Client: An aspartate stands out at this site, set between a leucine and a glycine in a loop. The target is a DUF676 domain-containing protein from Serendipita indica, possibly just one domain of it, and the binder is a nanobody.

Target sequence: MSKPEIKDYGFKELFPGKEPVVDVVAIHGLDGHRENTWTDGGILWLRHFLPLSLPRARVLTYGYDADTQHETCVSTQNIHRHAQKLAQSLSMNRKDDPRRPIIFIAHDLGGIILKKVYQMNDNSTRC

Starting nanobody: EVQLVESGGGLVQAGGSLGLSCSASGLEVKYRSMGWYRQAPGKQREFVARITYRGNIYYADTVKGRFTISRDNAKNTVYLQMNSLKPEDTAVYYCSSRSGFFGTYWGQGTLVTVSS

Folding the sequences together gives this model.
């Protein structure tokens, strides 16, 4: 039996960039999806519009399980696990060009997870 | 332009039932986390129910077992069935759409009054 939901997690390259000089990495928030969060009016902005303005940007989006029972409360342990997985996945995705600059686009919880990637030593519970 | 339009509010006796609808235009409810919030006079807006794009459903503890959220993707509409209503459920009920990058969208609200 296939696991279609697994296809929605991890990195997806939306645009390879023309001789790319920067990675643009999008991280969705609560209840989000690596494509749906960035889609409005049926148009995925990161794929259809961003390359017009930034043709030399490689555009990536990152998916993770952001559904939660609590509207306003996400445990520090869950944030830490998501941050670890994001950091590992990003390193692997960029292994051939690890020094290419990154521009992050983060939404909601995605911003908290990204902030945790840069901290890595914070174990407190947020509630 | 995104619009969320609530309907179905009104006056109902305690113990009664009422069904609310939220019609969406300018977005597709199947791609969003859709929710209901309420605000009683003089109080902060509070969460009632949420249905994610995957179909996961969450309720506030105060309404579990009494309220049911659902959606009809073909009609682009989200529903809130409210049963066993109490005077404490009196509020303006708002439909919301979240999880999109460009922000959370809100309807103008529909008033529900539950009389003793």
């Amino acid at each position: 039996m296939s696991k279609p939901e697994i296809k929605d997690y991890g990195f997806k390259e939306l645009f390879p960039g023309k001789e790319p000089v920067v990675d643009v990495v999008a991280i969705h928030g609560l209840d989000g999806h690596r494509e749906n969060t960035w889609t409005d009016g049926g148009i995925l902005w990161l794929r259809h519009f961003l390359p017009l303005s930034l043709p030399r940007a490689r555009v990536l989006t990152y998916g993770y399980d952001a559904d939660t029972q609590h509207e306003t409360c996400v445990s520090t342990q869950n944030i830490h696990r998501h941050a670890q997985k994001l950091a590992q996945s990003l390193s692997m995705n960029r292994k051939d060009d690890p020094r290419r600059p990154i521009i992050f686009i983060a939404h909601d919880l995605g911003g908290i997870i990204l902030k945790k990637v840069y901290q890595m030593n914070d174990n407190s519970t947020r509630c | 332009e995104v619009q969320l339009v609530e309907s179905g509010g009104g006056l109902v006796q305690a113990g009664g039932s009422l069904g609310l609808s939220c019609s969406a235009s300018g977005l597709e409810v199947k791609y969003r986390s859709m929710g209901w919030y309420r605000q009683a006079p003089g109080k902060q807006r509070e969460f009632v129910a949420r249905i994610t794009y995957r179909g996961n459903i969450y309720y506030a503890d105060t309404v579990k077992g009494r309220f049911t959220i659902s959606r009809d993707n073909a009609k682009n509409t989200v529903y809130l069935q409210m049963n066993s209503l109490k005077p404490e459920d009196t509020a303006v009920y708002y439909c919301s759409s979240r999880s999109g990058f460009f922000g959370t969208y809100w309807g103008q609200g529909t008033l529900v009054t539950v009389s003793s």

How should I read your answers?

Consultant: Every structure and outcome here comes from computer prediction, not from measurement. Numbering runs sequentially along each chain, with no antibody scheme. All mutations are in the nanobody, and each variant is compared with the parent, the best design up to that point.

Client: What does arginine 32 to threonine do in CDR1?

Consultant: It ranks worse. The parent's Arg32 hydrogen-bonds to the backbone of the target's Asn36 and Thr39. The variant has no reliable pose, so I can only infer that threonine is too short to engage that stretch.

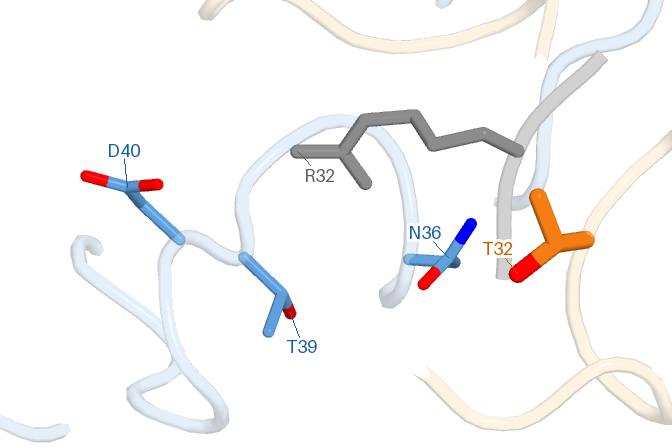
Arginine 32 to threonine near the target's Asn36, Thr39 and Asp40, with the old side chain gray, the new one orange and target residues blue. Throughout, dashed lines are the polar contacts of just the one model drawn; some don't hold up in repeat predictions, and the text doesn't count them.

Client: And glycine 26 to aspartate, also in CDR1?

Consultant: The ranking is essentially unchanged. Gly26 only grazes the target's Gly41, and aspartate finds no lasting partner, so this position seems peripheral. The parent stays.

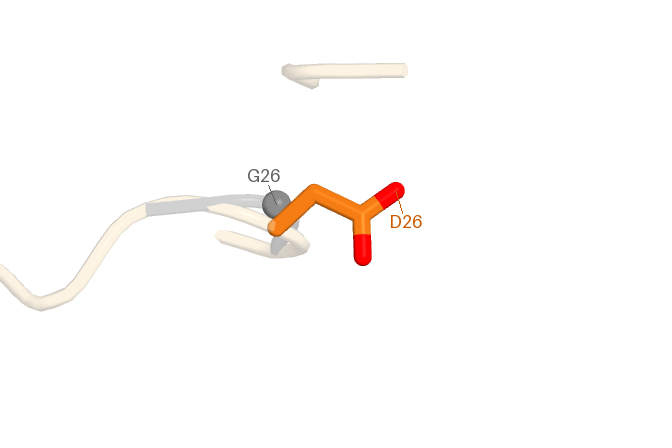
Glycine 26 to aspartate, with the old binder laid onto the new pose and no target residue close enough to draw.

Client: What about arginine 32 to isoleucine, arginine 54 to serine and glycine 103 to proline?

Consultant: That variant scores far below the parent, and its placement is uncertain. Isoleucine cannot make Arg32's side-chain hydrogen bonds. Arg54 in CDR2 only brushes the target, and Gly103 in CDR3 has no stable contact, though proline could restrict that loop. The effects cannot be separated.

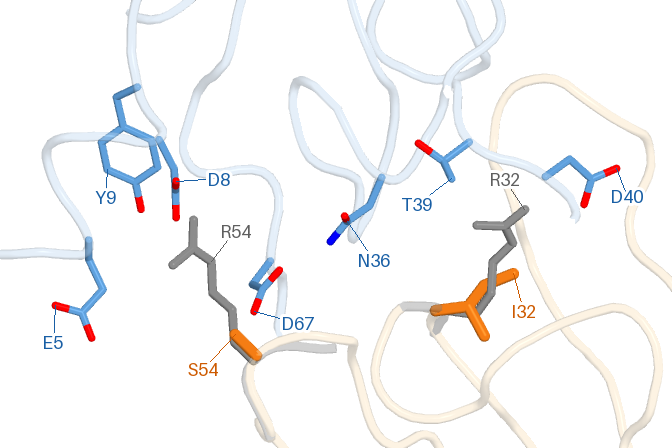
Arginine 54 to serine and arginine 32 to isoleucine, laid onto the parent's pose near the target's Tyr9, Asn36, Thr39 and Asp67.

Client: Suppose we combine arginine 32 to serine, tyrosine 58 to histidine, phenylalanine 101 to serine and phenylalanine 102 to arginine.

Consultant: The modelled interaction gets weaker, with no dependable pose. In the parent's CDR3, Phe101 lies against the target's Trp38, Ile105 and His107, and Phe102 against its Asp40 and Trp45. Polar replacements plausibly give up that hydrophobic packing, but the other mutations may contribute.

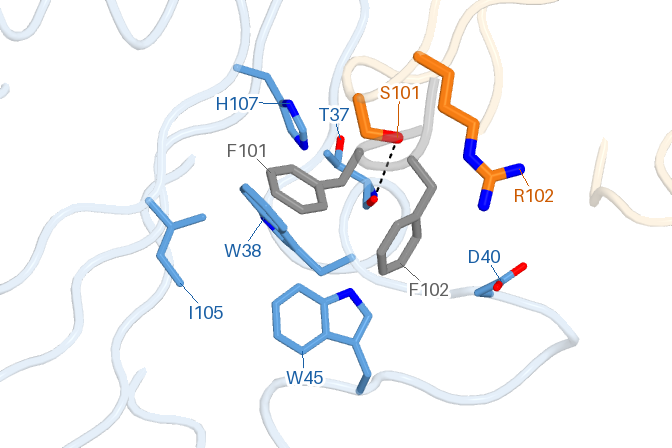
Phenylalanine 101 to serine and phenylalanine 102 to arginine near the target's Trp38, Asp40, Trp45, Ile105 and His107.

Client: How do arginine 54 to phenylalanine, arginine 98 to tyrosine and phenylalanine 101 to tryptophan fare?

Consultant: They rank worse, and the variant cannot be placed with confidence. Arg98 in CDR3 rests on the target's Leu30 and forms a salt bridge with its Glu71, which neutral tyrosine cannot do. Tryptophan might also crowd the space Phe101 fills.

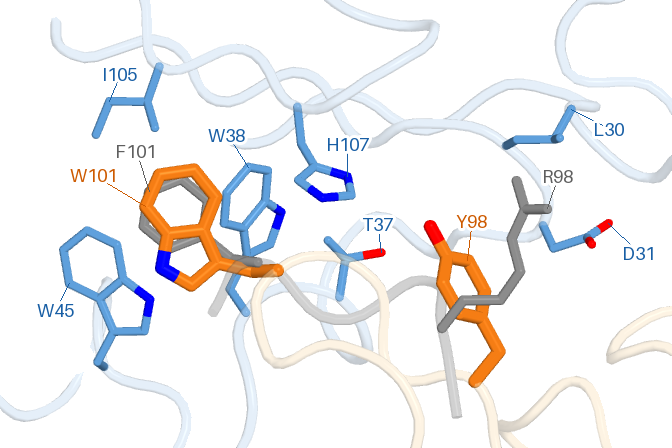
Phenylalanine 101 to tryptophan and arginine 98 to tyrosine near the target's Leu30, Asp31, Trp38 and His107.

Client: Take arginine 32 to serine, tyrosine 58 to arginine, glycine 100 to tyrosine and phenylalanine 101 to tyrosine.

Consultant: This ranks far worse. The parent's Gly100 hydrogen-bonds through its backbone to the target's His107, and Phe101 pairs backbone to backbone with the target's Thr37. So close an approach may leave no room for a ring at 100, though with several mutations and no trustworthy pose, that is conjecture.

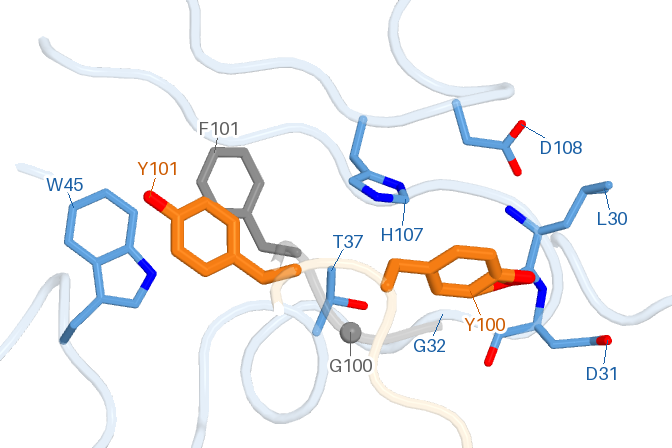
Phenylalanine 101 to tyrosine and glycine 100 to tyrosine near the target's Asp31, Thr37, Trp45 and His107.

Client: What happens with arginine 50 to serine alone, in CDR2?

Consultant: The modelled interaction gets much weaker, and no convincing pose remains. Arg50 forms a salt bridge with the target's Asp31, that loop aspartate, and hydrogen-bonds to the backbone of its Thr68. Serine has neither the reach nor the charge, which suggests this arginine is an anchor.

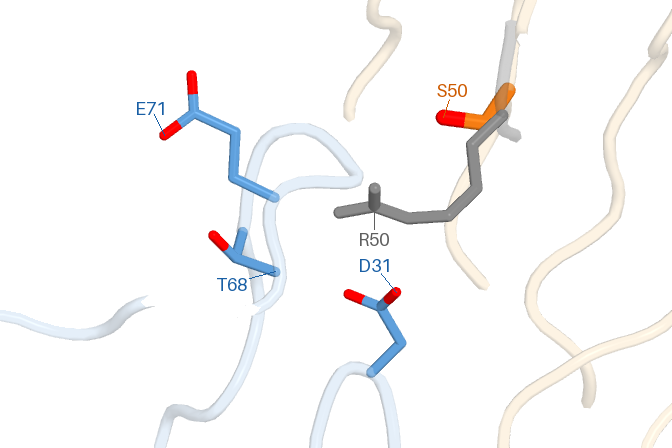
Arginine 50 to serine near the target's Asp31, Thr68 and Glu71.

Client: And glycine 26 to alanine with arginine 50 to histidine and tyrosine 58 to glutamine?

Consultant: It scores below the parent, without a settled pose. Histidine is shorter than arginine and mostly neutral, so probably a poor partner for the target's Asp31. Glutamine also removes the CDR2 ring that rests on the target's Thr68 and Gln69.

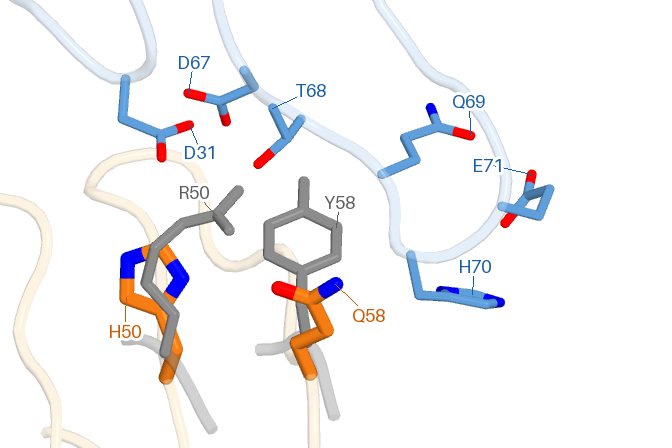
Arginine 50 to histidine and tyrosine 58 to glutamine near the target's Asp31, Thr68, Gln69 and Glu71.

Client: What of tyrosine 31 to lysine, serine 33 to alanine and serine 99 to glycine?

Consultant: This variant ranks better and becomes the parent. Lys31 keeps tyrosine's packing on the target's Asn36 and adds a backbone hydrogen bond to it, while Arg32 loses its own. Ala33 still touches the target's Asp31, without serine's hydrogen bond. Gly99 leaves Asp31 but keeps its backbone bond to the target's Thr37. Smaller side chains may make room, since Arg50 and Arg98 now both pair with the target's Asp31 and Glu71, but no mutation can be credited alone.

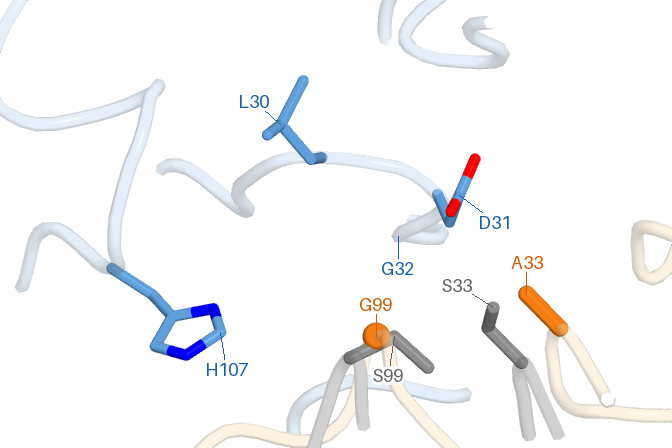
Serine 99 to glycine and serine 33 to alanine near the target's Leu30, Asp31, Gly32 and His107.

Client: From there, consider arginine 50 to methionine, arginine 98 to tryptophan, glycine 99 to alanine and glycine 100 to glutamate.

Consultant: It scores far below the new parent, and its pose is unreliable. Both arginines facing the target's Asp31 and Glu71 are gone, and glutamate brings negative charge to an acidic site. Poor charge matching is a likely cause.

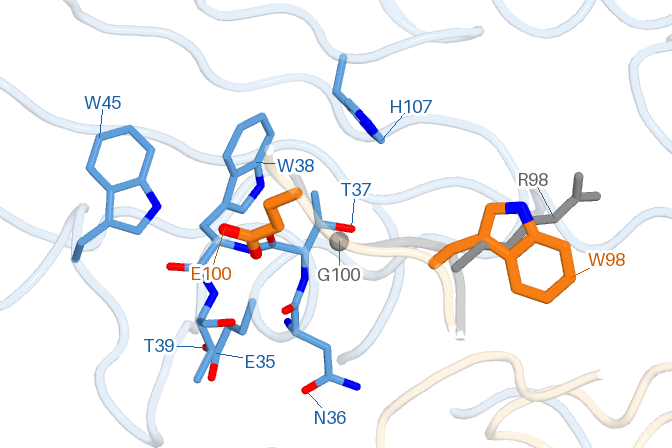
Arginine 98 to tryptophan and glycine 100 to glutamate, laid onto the parent's pose near the target's Glu35, Thr37, Trp38 and His107.

Client: What does glycine 100 to serine do by itself?

Consultant: The modelled interaction gets stronger, so this is carried forward. Ser100 keeps the same backbone bond to the target's His107, so its own contacts don't explain the gain. Elsewhere, Arg32 regains the target's Asn36, Arg50 and framework Phe47 reach its Gln69, and Phe101 leaves its Trp45. Serine may steady the loop.

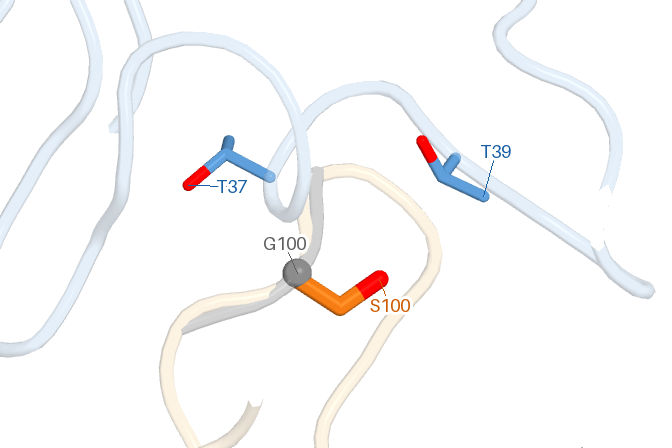
Glycine 100 to serine near the target's Thr37 and Thr39.

Client: How about lysine 31 to serine, tyrosine 58 to histidine and glycine 99 to glutamine?

Consultant: That ranks far worse. Ser31 keeps the backbone bond to the target's Asn36 but not the packing, and His58 touches the target's Gln69 but no longer Thr68. Gln99 loses the bond to the target's Thr37, perhaps through bulk. Framework Tyr37 also leaves the target's Glu71, although the nanobody's Tyr105 gains a hydrogen bond to the target's Asp40.

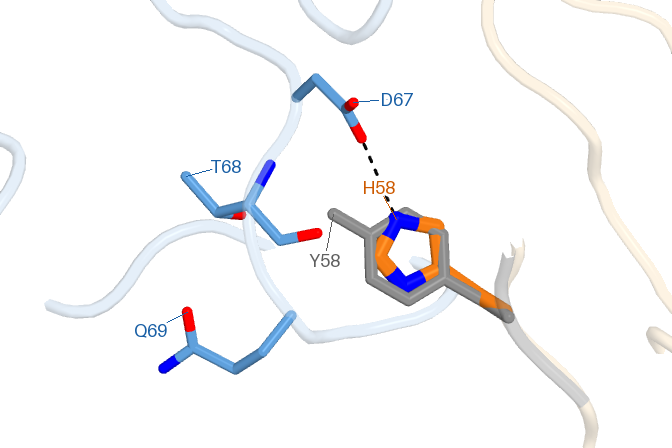
Tyrosine 58 to histidine near the target's Asp67, Thr68 and Gln69.

Client: And lysine 31 to tyrosine, threonine 52 to serine, isoleucine 57 to threonine and serine 100 to glycine?

Consultant: The modelled interaction becomes much weaker. Tyr31 lies on the target's Asn36 and Thr39 but lacks the backbone bond, and Gly100 undoes a favorable mutation. In CDR2, Thr52 packs and hydrogen-bonds with the target's Asp67, whereas serine only skims it, and Asn56 loses its bond there too. Position 57 has no steady contact either way.

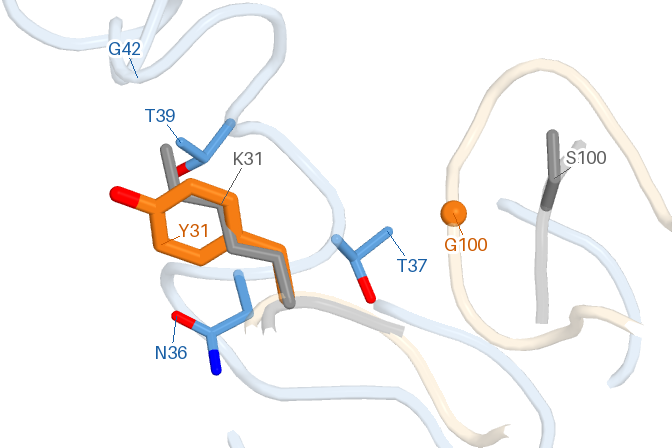
Lysine 31 to tyrosine and serine 100 to glycine near the target's Asn36, Thr37 and Thr39, with the old binder laid onto the new pose.

Client: What about phenylalanine 102 to leucine?

Consultant: Leucine scores below the parent. Phe102 spreads across the target's Trp38, Thr39, Asp40 and Trp45, while leucine reaches only Asp40, and Ser100 loses its bond to the target's His107. Being hydrophobic seems insufficient here; a broad, flat ring apparently suits the tryptophans better.

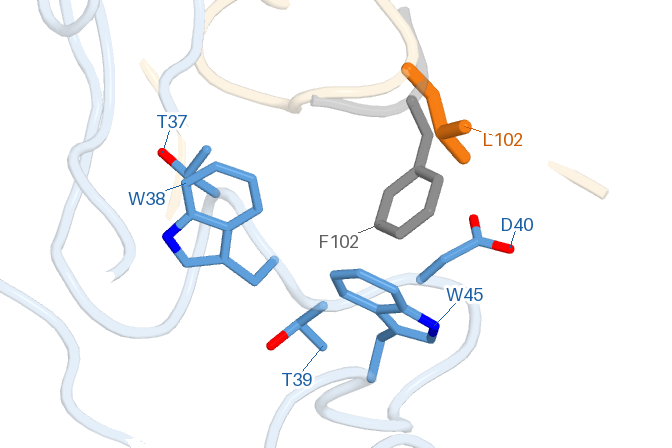
Phenylalanine 102 to leucine near the target's Trp38, Thr39, Asp40 and Trp45.

Client: Then lysine 31 to asparagine, tyrosine 58 to tryptophan and serine 100 to alanine?

Consultant: Together they rank far worse. The mutated residues keep their contacts, and Trp58 even adds a hydrogen bond to the backbone of the target's Thr68, so local contacts don't explain it. The losses lie elsewhere: Phe47, Arg98 and Phe102 let go of the target's Gln69, His70 and Trp38, respectively.

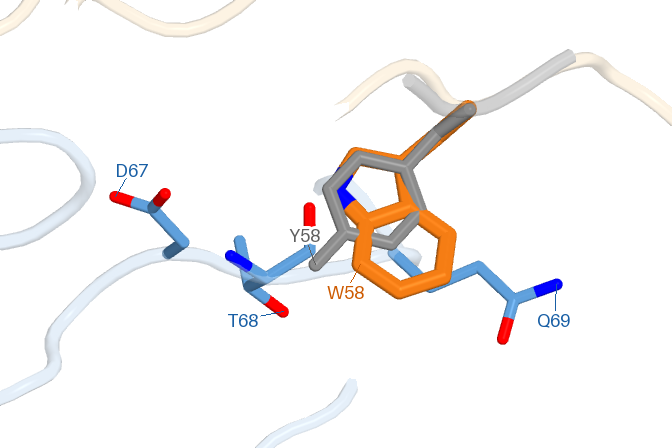
Tyrosine 58 to tryptophan near the target's Asp67, Thr68 and Gln69.

Client: What does arginine 54 to aspartate give?

Consultant: A weaker modelled interaction. Arg54 hydrogen-bonds to the target's Tyr9 in this parent. Aspartate instead forms a salt bridge with the target's Lys7, but sits close to its Asp67. Repulsion probably outweighs the new pairing, and contacts with the target's Gln69 and His70 disappear too.

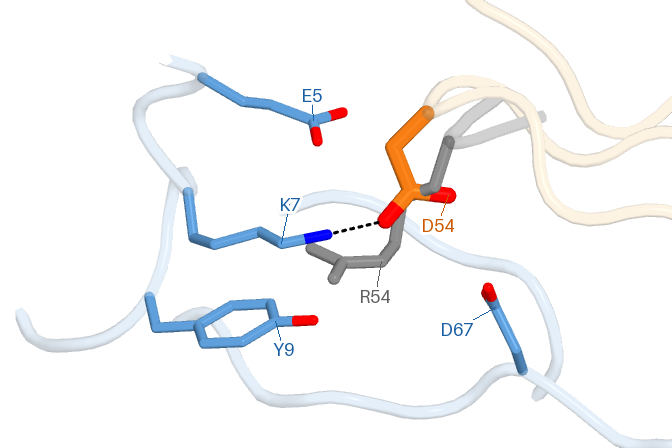
Arginine 54 to aspartate near the target's Glu5, Lys7, Tyr9 and Asp67.

Client: And glycine 99 to asparagine, phenylalanine 101 to asparagine and phenylalanine 102 to tyrosine?

Consultant: The variant scores far below the parent and has no credible pose. These mutations alter the CDR3 stretch that binds the target's Thr37 and covers its tryptophans. Losing the ring at 101 or crowding 99 could each be responsible.

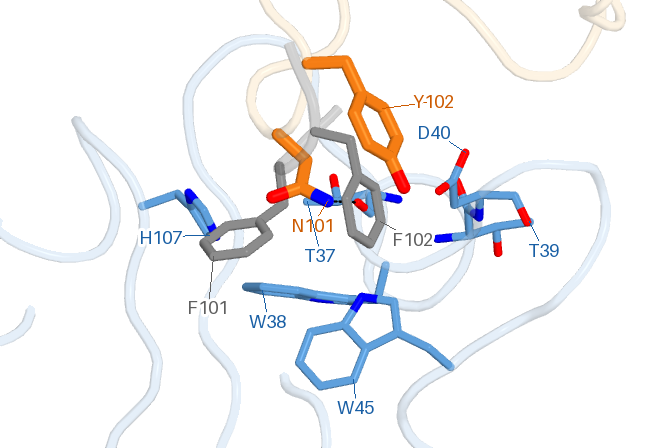
Phenylalanine 101 to asparagine and phenylalanine 102 to tyrosine near the target's Thr37, Trp38, Trp45 and His107.

Client: How do arginine 32 to phenylalanine, threonine 52 to leucine, arginine 54 to histidine and tyrosine 58 to methionine fare?

Consultant: They rank better and are carried forward. Phe32 trades hydrogen bonds for packing on the target's Asn36. Leu52 gives up its bond to the target's Asp67 but packs against both that residue and the target's Asp31. His54 leaves the target's Tyr9 to pack and hydrogen-bond with Asp67. Met58 keeps only the target's Thr68, while framework Tyr37 loses its bond to the target's Glu71. Closer packing may explain the gain, but no mutation is isolated.

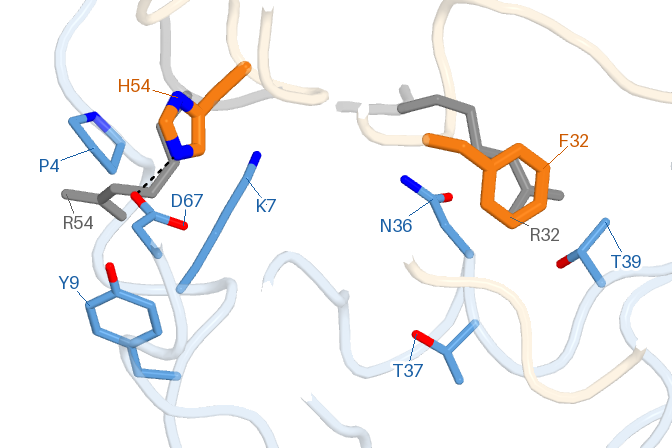
Arginine 54 to histidine and arginine 32 to phenylalanine near the target's Tyr9, Asn36, Thr39 and Asp67.

Client: Which design comes out best overall?

Consultant: That one, which ranks far better than the start and has a confidently predicted interface. It carries Lys31, Phe32, Ala33, Leu52, His54, Met58, Gly99 and Ser100.

Its sequence: EVQLVESGGGLVQAGGSLGLSCSASGLEVKKFAMGWYRQAPGKQREFVARILYHGNIMYADTVKGRFTISRDNAKNTVYLQMNSLKPEDTAVYYCSSRGSFFGTYWGQGTLVTVSS

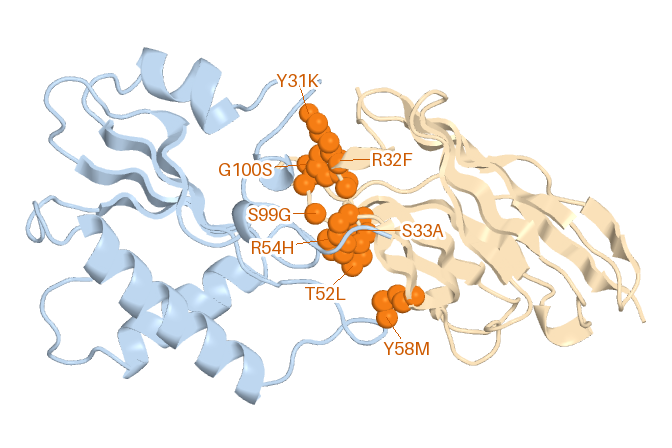
The whole final complex, with the target pale blue, the nanobody pale orange and side chains that differ from the start as orange spheres.

Client: So what does this target want from a binder?

Consultant: The predictions favor long, positive side chains facing the target's Asp31: arginine at 50 and, on less direct evidence, at 98. In CDR3 they favor small residues, glycine at 99 and serine at 100, whose backbones meet the target's Thr37 and His107. Phenylalanines at 101 and 102 then cover the target's Trp38, Ile105 and Trp45.

Around that core, they favor lysine at 31 and a large side chain at 32 against the target's Asn36, with alanine at 33, and leucine, histidine and methionine at 52, 54 and 58 along the target's Asp67 and Thr68. Those choices are supported only in combination.

The predictions argue against removing the arginine at 50, shrinking the ring at 102 or placing an acid beside the target's Asp67. More tentatively, they also disfavor bulk at 99 and 100 and polar replacements at 101.